User: The target is a bacterial pleckstrin homology domain-containing protein.

Target sequence: MSDVVYDNKGQLEQIQSGLIEGEQIIAVYDAIGAGTGFIGLTNRRIIVQDKSFVGKRFAITSIPYSKVSSVSVVSNKSWAGQFFSSGTIAITVGTHVYEVEFRGSDKAHTVHNLILSRAS

Starting minibinder: SPSKEAIREIKKFIRIVEKEYKKYSKIVDNGKKYSDKELKKYIKKLDKIFDDLLDMDNEMYDKGKPDFKLSMKLNDLKKEKIVPLMKKFAAQ

Folding the sequences together gives this model.
Amino acid sequence: MSDVVYDNKGQLEQIQSGLIEGEQIIAVYDAIGAGTGFIGLTNRRIIVQDKSFVGKRFAITSIPYSKVSSVSVVSNKSWAGQFFSSGTIAITVGTHVYEVEFRGSDKAHTVHNLILSRAS
Amino acid sequence: SPSKEAIREIKKFIRIVEKEYKKYSKIVDNGKKYSDKELKKYIKKLDKIFDDLLDMDNEMYDKGKPDFKLSMKLNDLKKEKIVPLMKKFAAQ
């Protein structure tokens, strides 16, 4: 069994508790933007935890890879001589767009490629 | 849940982070222009605080006795205070 990549153990455990039969976690990445808690990638689906500021509710959305219309890196910023950087992906599902921002320069590209490789 | 000593250590660290947040908020909002070298130093300090907040949260779960309210507080400090502050410095 491959080692699971994760940033936050609590987020990993939350996804582990909801897996379906035969489902395996690939990675769980912490999100740094307002409104998004994390993104999880399994062999079956994308899992996005969304923090709503209206009503202060959390939503967990499951996106089967077959439902992804496109995935793009919409920003990849480095400031002050590379001492802070972030990257944002956009996942389009029908008419809805999920934006997820990550700390660092590498994760947006990594997540983009992981989703692309499975959305076929 | 964490031991009483572990809870005390985490709460002490939270107070330290809140104090550092106030300090750096004043620095970024004081109207001065900072050199790239100074901005580097401030952002690096805040990035270290980000890592420490994450590490402390993970350590709680690694020990098998997480406190959900403390975990939420650590995450809130990280995402609602430290990240926006780093972005403020970086935008100069």

Advisor: All structures and outcomes here are computed predictions, with nothing measured in an experiment.

User: The first step puts valine in place of Asp47, leucine in place of Phe50 and tryptophan in place of Tyr61, all in the binder's second helix. On the target, Asp47 pairs with Arg103, Phe50 contacts Ile32 and Arg103, and Tyr61 covers Lys9 and Gly10. What happens?

Advisor: The modelled interaction gets much weaker. Trp61 additionally reaches target Glu13, but Val47 and Leu50 only graze Arg103. Losing both a salt bridge and aromatic packing there probably hurts.

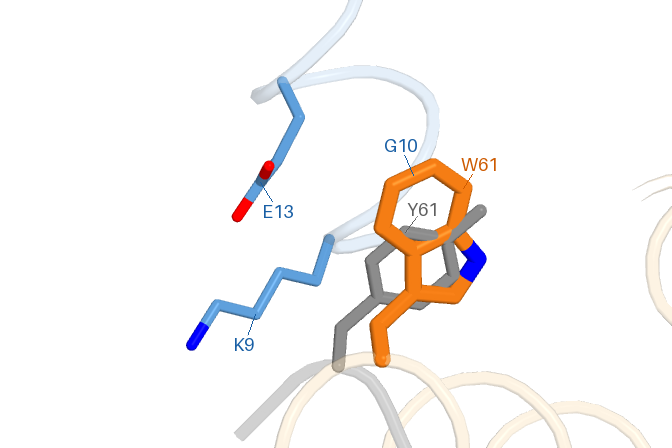
Tryptophan in place of Tyr61, with the old side chain gray, the new orange, and target Lys9, Gly10 and Glu13 blue. Each close-up shows one of several predicted models, with close polar atoms joined by dashes; the description keeps to bonds found in a majority of the models.

User: In the third helix, what about isoleucine in place of Met86, tyrosine in place of Lys87 and leucine in place of Ala90? The first two touch target Phe84, Lys87 also pairs with Glu101, and Ala90 touches Trp79.

Advisor: These are predicted to be tolerated, without gain, so the starting design remains the incumbent. All three contact target Phe84, and Tyr87 hydrogen-bonds to Ser86 and Glu101, perhaps compensating for the salt bridge.

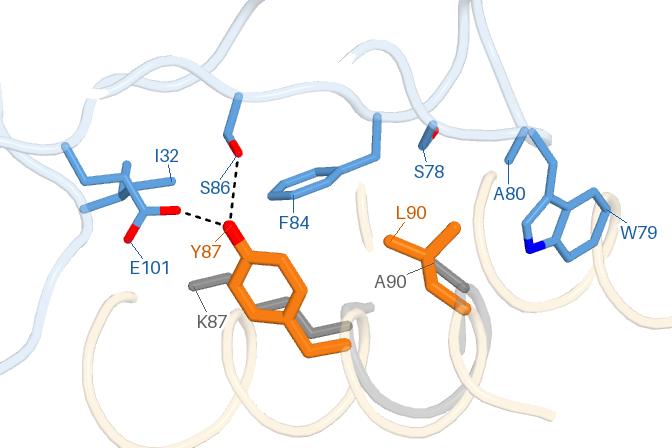
Tyrosine in place of Lys87 and leucine in place of Ala90, near target Trp79, Phe84 and Glu101.

User: And methionine in place of Phe50, arginine in place of Lys79 and glutamine in place of Lys87? Third-helix Lys79 binds target Asp30 and the backbone of Ala31 and Gly37.

Advisor: This is predicted to impair binding. Arg79 loses those bonds and approaches the target's like-charged Lys51, Met50 loses Ile32, and Gln87 hardly reaches its partners. Any of these could contribute.

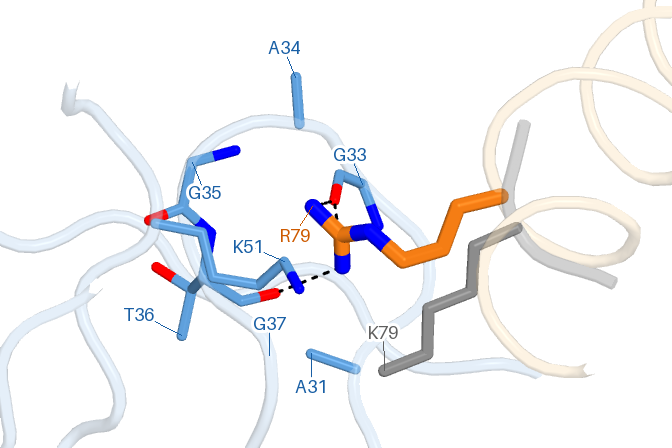
Arginine in place of Lys79, near target Ala31, Gly37 and Lys51.

User: What of lysine in place of Phe50, tyrosine in place of Lys79 and serine in place of Ala90, facing target Arg103, Asp30 and Trp79 respectively?

Advisor: The design is far less likely to bind, by the model. No reliable arrangement emerges, so contacts cannot explain why.

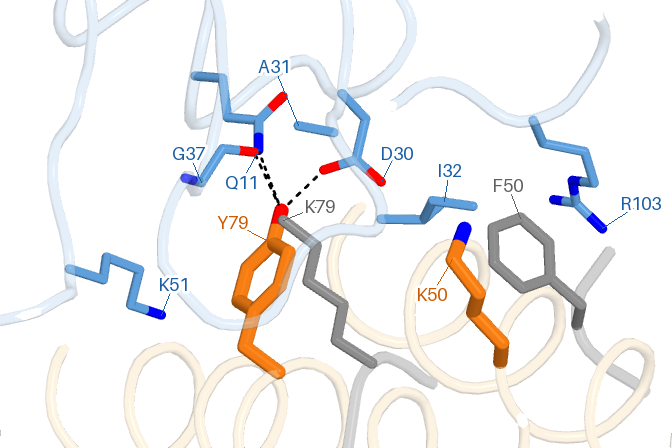
Tyrosine in place of Lys79 and lysine in place of Phe50, with target Asp30, Ile32 and Arg103.

User: Suppose we put glutamate in place of Asp47, phenylalanine in place of Leu54 and methionine in place of Ala90? Second-helix Leu54 rests against target Asn8.

Advisor: The modelled interaction weakens. Glu47 keeps the bridge to target Arg103, Phe54 moves to Asp7, and Met90 contacts Ala80 and Phe84. Binder Ile43 leaves target Phe83, but the cause is unclear.

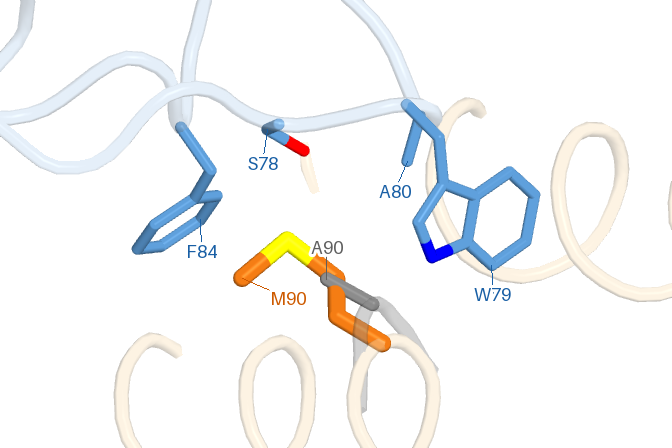
Methionine in place of Ala90, near target Trp79, Ala80 and Phe84.

User: How about tryptophan in place of Phe50, tyrosine in place of Phe68 and asparagine in place of Lys79? Third-helix Phe68 has no stable partner, while the others face target Arg103 and Asp30.

Advisor: Together they are predicted to improve binding, and this becomes the incumbent. Trp50 lies against target Arg103, and Tyr68 brushes Glu13. Asn79 hydrogen-bonds to Asp30 and Ala31's backbone and touches Ile32. A compact amide may suit that site, though no replacement is isolated.

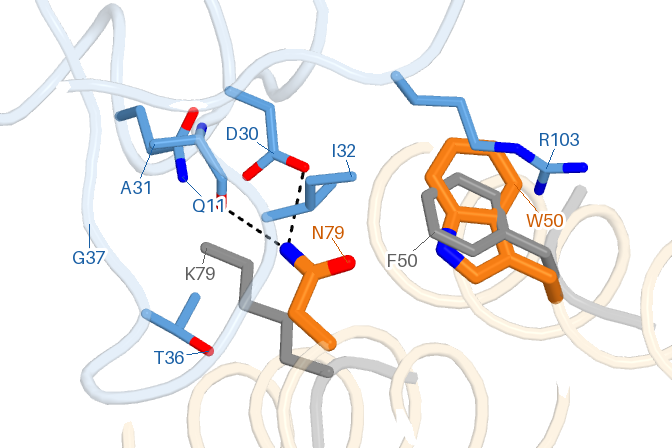
Asparagine in place of Lys79 and tryptophan in place of Phe50, near target Asp30, Ala31 and Arg103.

User: Next come phenylalanine in place of Ile43, lysine in place of Asn58 and leucine in place of that new Asn79. In the second helix, Ile43 touches target Phe83, and Asn58 bonds to the backbone of Asp7 and Lys9.

Advisor: These are predicted to be very damaging. The binder shifts, with Phe43 against target Phe83 and Phe84, Lys58 against Tyr6, and Leu79 against Asp30 and Ile32. Losing both asparagines' hydrogen bonds is a plausible cause.

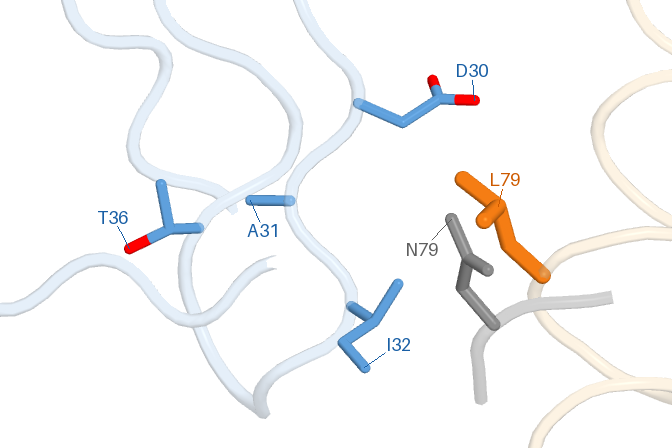
Leucine in place of Asn79, near target Asp30, Ala31 and Ile32.

User: What about valine in place of Leu39, aspartate in place of Asn75 and glutamine in place of Met86? Second-helix Leu39 lacks a steady partner, third-helix Asn75 grazes target Asn8, Gln11 and Asp30, and Met86 touches Phe84.

Advisor: Predicted binding hardly changes, and the incumbent stays. Val39 reaches target Phe83, and Gln86 keeps Phe84. Asp75 pairs with Lys51 but sits near Asp30, so attraction and repulsion may cancel.

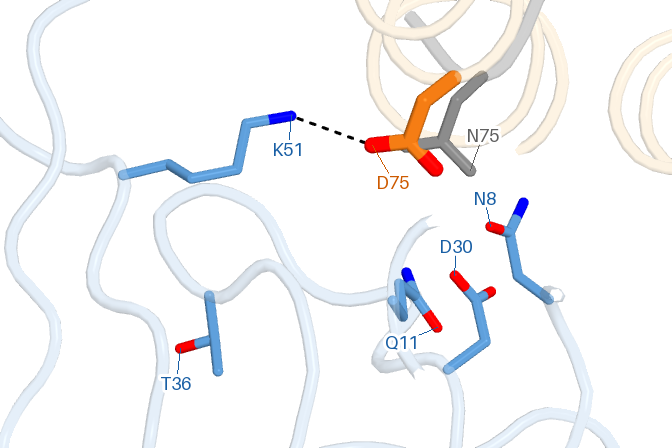
Aspartate in place of Asn75, near target Asp30 and Lys51.

User: And valine in place of Lys44, histidine in place of Glu80 and methionine in place of Lys87? Second-helix Lys44 touches target Phe83, while third-helix Glu80 and Lys87 pair with Lys51 and Glu101.

Advisor: Binding becomes much less likely, by the model. Val44 loses contact, His80 bonds to target Gly33's backbone, and Met87 keeps only Phe84. The two missing salt bridges probably matter.

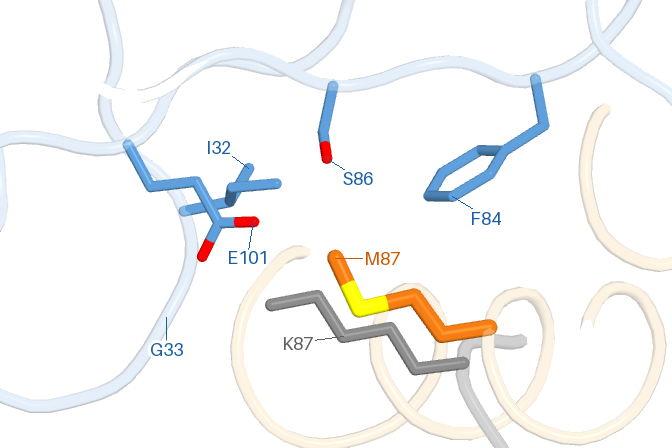
Methionine in place of Lys87, near target Phe84 and Glu101.

User: Now take glutamine in place of Leu54, isoleucine in place of Asp76 and aspartate in place of Ala90. Leu54 skims target Asp7 and Asn8, third-helix Asp76 pairs with Lys51, and Ala90 touches Trp79.

Advisor: The modelled interaction gets stronger, giving a new incumbent. Gln54 makes only faint contacts and Ile76 none that persist. Asp90 hydrogen-bonds to target Trp79 and the backbone of Gln82, Phe83 and Phe84. A short carboxylate suits backbone NH groups, making it the likeliest contributor, though all three changed together.

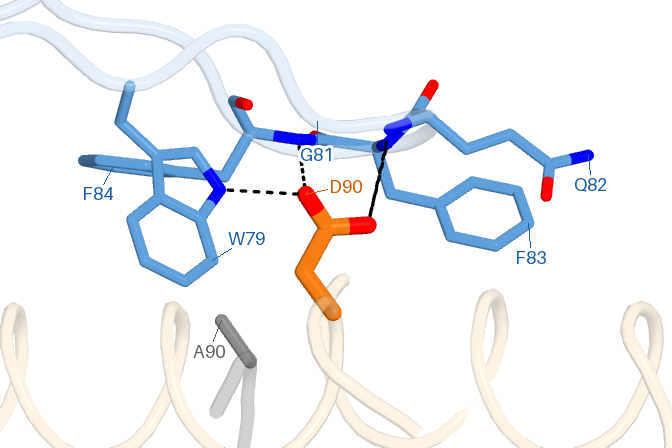
Aspartate in place of Ala90, beside the target loop from Trp79 to Phe84.

User: What follows from glutamate in place of Asp62, glutamate in place of Lys69 and arginine in place of the loop-binding Asp90? Second-helix Asp62 pairs with target Lys9, and third-helix Lys69 lies against like-charged Lys56.

Advisor: The set is predicted to be damaging. The binder repositions, Glu62 loses the bridge, and Glu69 finds no partner. Arg90 bonds to target Ser86 and Phe84's backbone, probably a poor trade for aspartate's network.

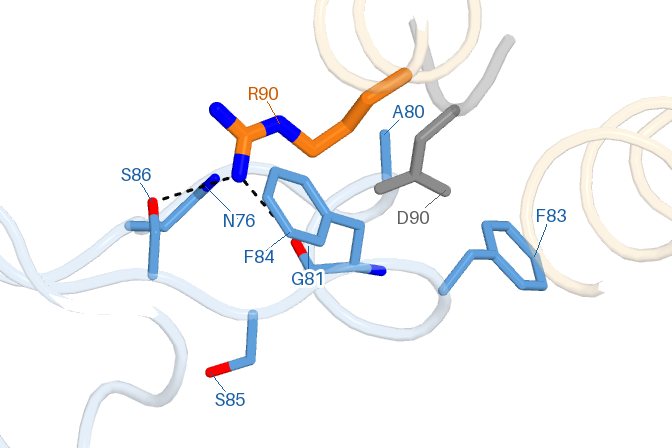
Arginine in place of Asp90, near target Ala80, Phe84 and Ser86.

User: And glutamine in place of Lys78, glutamate in place of Lys87 and valine in place of Asp90? These third-helix lysines pair with target Asp30 and Glu101.

Advisor: Predicted binding falls sharply. Gln78 scarcely reaches target Asp30, Glu87 faces Glu101's like charge, and Val90 keeps just a backbone bond to Trp79 and some packing. All three plausibly cost polar interactions.

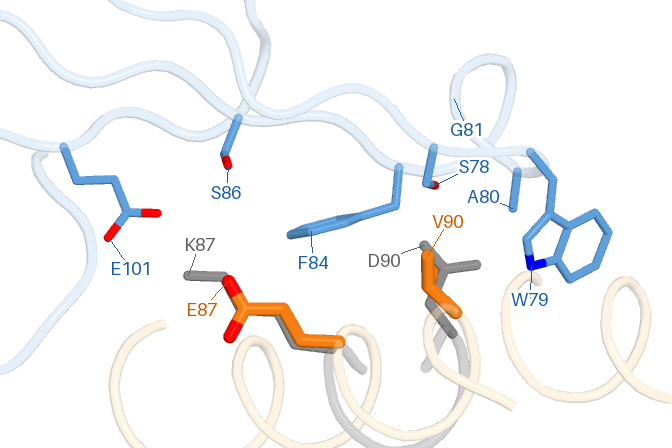
Valine in place of Asp90 and glutamate in place of Lys87, near target Trp79, Phe84 and Glu101.

User: What about leucine in place of Pro2, glutamine in place of Met72 and arginine in place of Met86? Pro2 sits in a loop with no steady contact, third-helix Met72 touches target Lys51 and Phe58, and Met86 touches Phe84.

Advisor: This is predicted to impair binding severely. Leu2 stays unengaged, while Gln72 and Arg86 bond to the backbone of target Phe53 and Phe84. The binder moves and Asp47 loses target Arg103, suggesting the new bonds come at the expense of the overall fit.

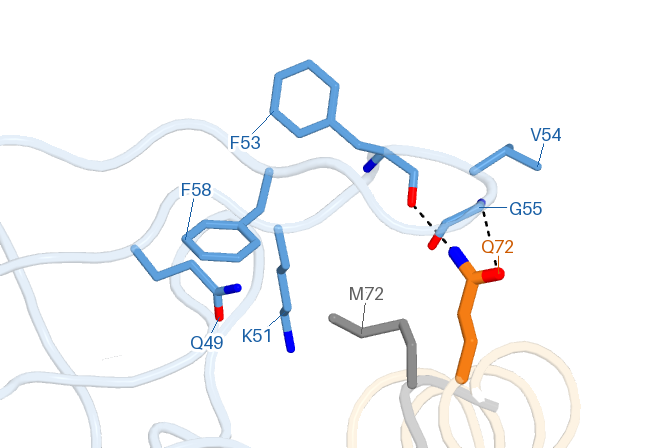
Glutamine in place of Met72, near target Lys51, Phe53 and Phe58.

User: How about histidine in place of Asn79, methionine in place of Lys87 and leucine in place of Ala91? The first two bind target Asp30 and Glu101, and Ala91, near the binder's end, touches Trp79.

Advisor: The model makes binding far less likely and finds no dependable pose. Met87 has appeared in an earlier large loss, which raises suspicion without isolating it.

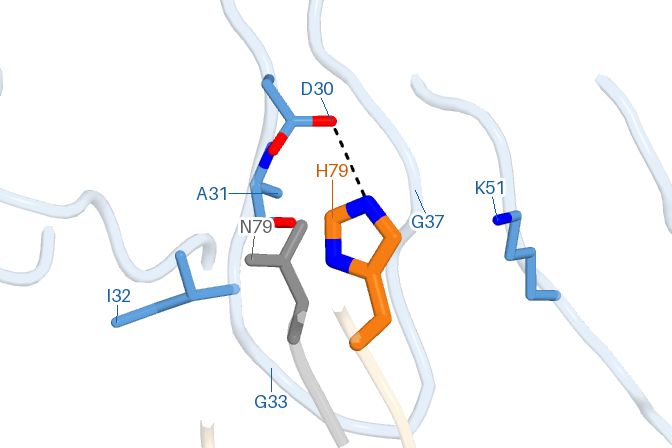
Histidine in place of Asn79, with target Asp30, Ile32 and Gly33.

User: Consider glutamine in place of Met72 and arginine in place of Met86 again, now with aspartate in place of the unengaged Ile76.

Advisor: Again the modelled interaction is much weaker. Asp76 pairs with target Lys51 and Lys56, and Arg86 bonds to Phe84, but Gln72 only brushes Lys56. The binder shifts and Asn75 loses its hydrogen bonds. The repeat suggests at least one methionine matters.

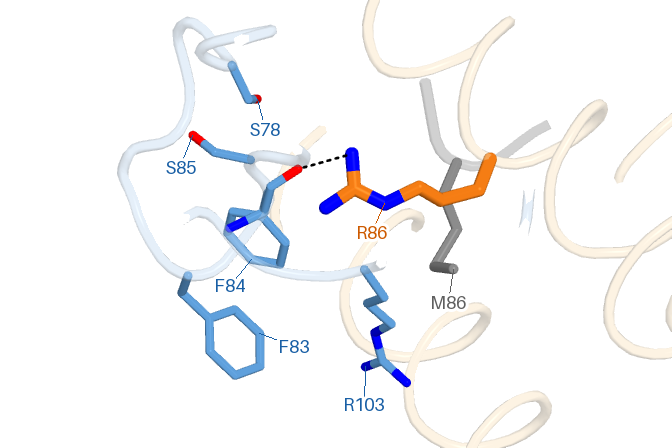
Arginine in place of Met86, near target Phe83, Phe84 and Ser85.

User: And glutamate in place of Lys40, lysine in place of Asp90 and asparagine in place of Ala91? Second-helix Lys40 touches target Phe83, and the others contact the Trp79 loop.

Advisor: Binding is predicted to suffer. In a shifted pose, Glu40 contacts target Gly81 and Phe83, Asn91 disengages, and Lys90 merely touches Trp79. Losing aspartate's hydrogen bonds is again a likely reason.

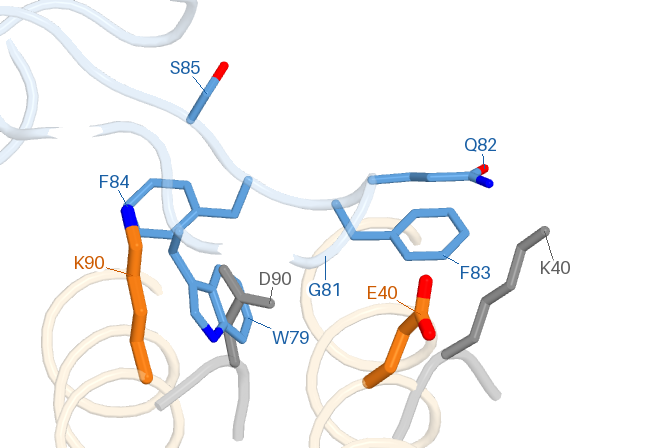
Lysine in place of Asp90 and glutamate in place of Lys40, near target Trp79, Gly81 and Phe83.

User: What of arginine in place of Lys69, isoleucine in place of Lys78 and histidine in place of Asn79? The first contacts target Lys56, and the others bind Asp30.

Advisor: They are predicted to be tolerated, leaving the incumbent unchanged. The pose moves and Arg69 and Ile78 disengage, but His79 hydrogen-bonds to target Asp30. New contacts, including binder Trp50 with target Ile32, may compensate.

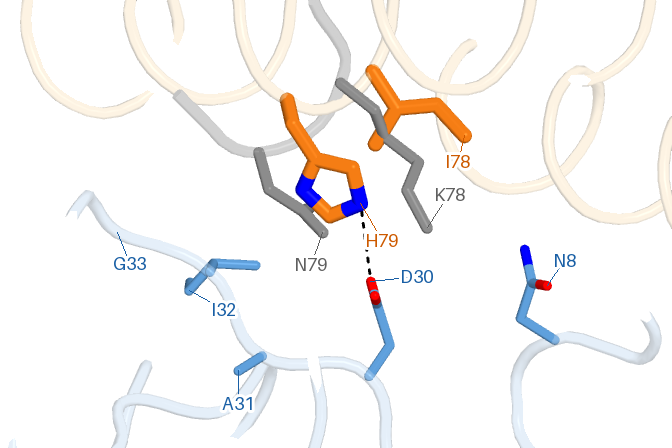
Histidine in place of Asn79 and isoleucine in place of Lys78, near target Asp30 and Ile32.

User: Which design is best overall?

Advisor: The one carrying Trp50, Tyr68 and Asn79 from step six, plus Gln54, Ile76 and Asp90 from step ten. It has a confidently modelled interface and is predicted to bind better than the start.

Its sequence is: SPSKEAIREIKKFIRIVEKEYKKYSKIVDNGKKYSDKELKKYIKKLDKIWDDLQDMDNEMYDKGKPDYKLSMKLNILKNEKIVPLMKKFDAQ

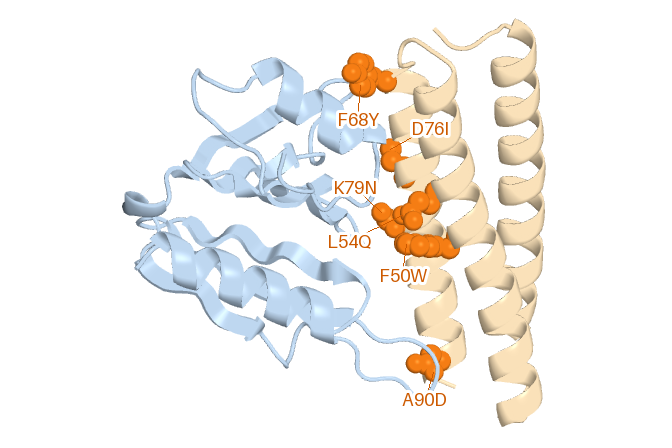
The whole final complex, with the target pale blue, the binder pale orange and side chains differing from the start as orange spheres.

User: What does this target want from a binder?

Advisor: Since replacements came in groups, individual preferences are inferences. On the third helix, the predictions favor aspartate at 90 for the target's Trp79–Phe84 loop and asparagine at 79 for Asp30 and the nearby backbone. They also favor lysine or tyrosine at 87 for target Glu101, glutamate at 80 for Lys51, and methionine at 72 near Phe58.

On the second helix, they favor an acid at 47 and an aromatic ring at 50 against target Arg103, with Asn58, Tyr61 and Asp62 around target Lys9.

They discourage basic residues or valine at 90, methionine or glutamate at 87, leucine at 79, and Gln72 combined with Arg86. Extra salt bridges are not expected to help when they come with the loss of established contacts.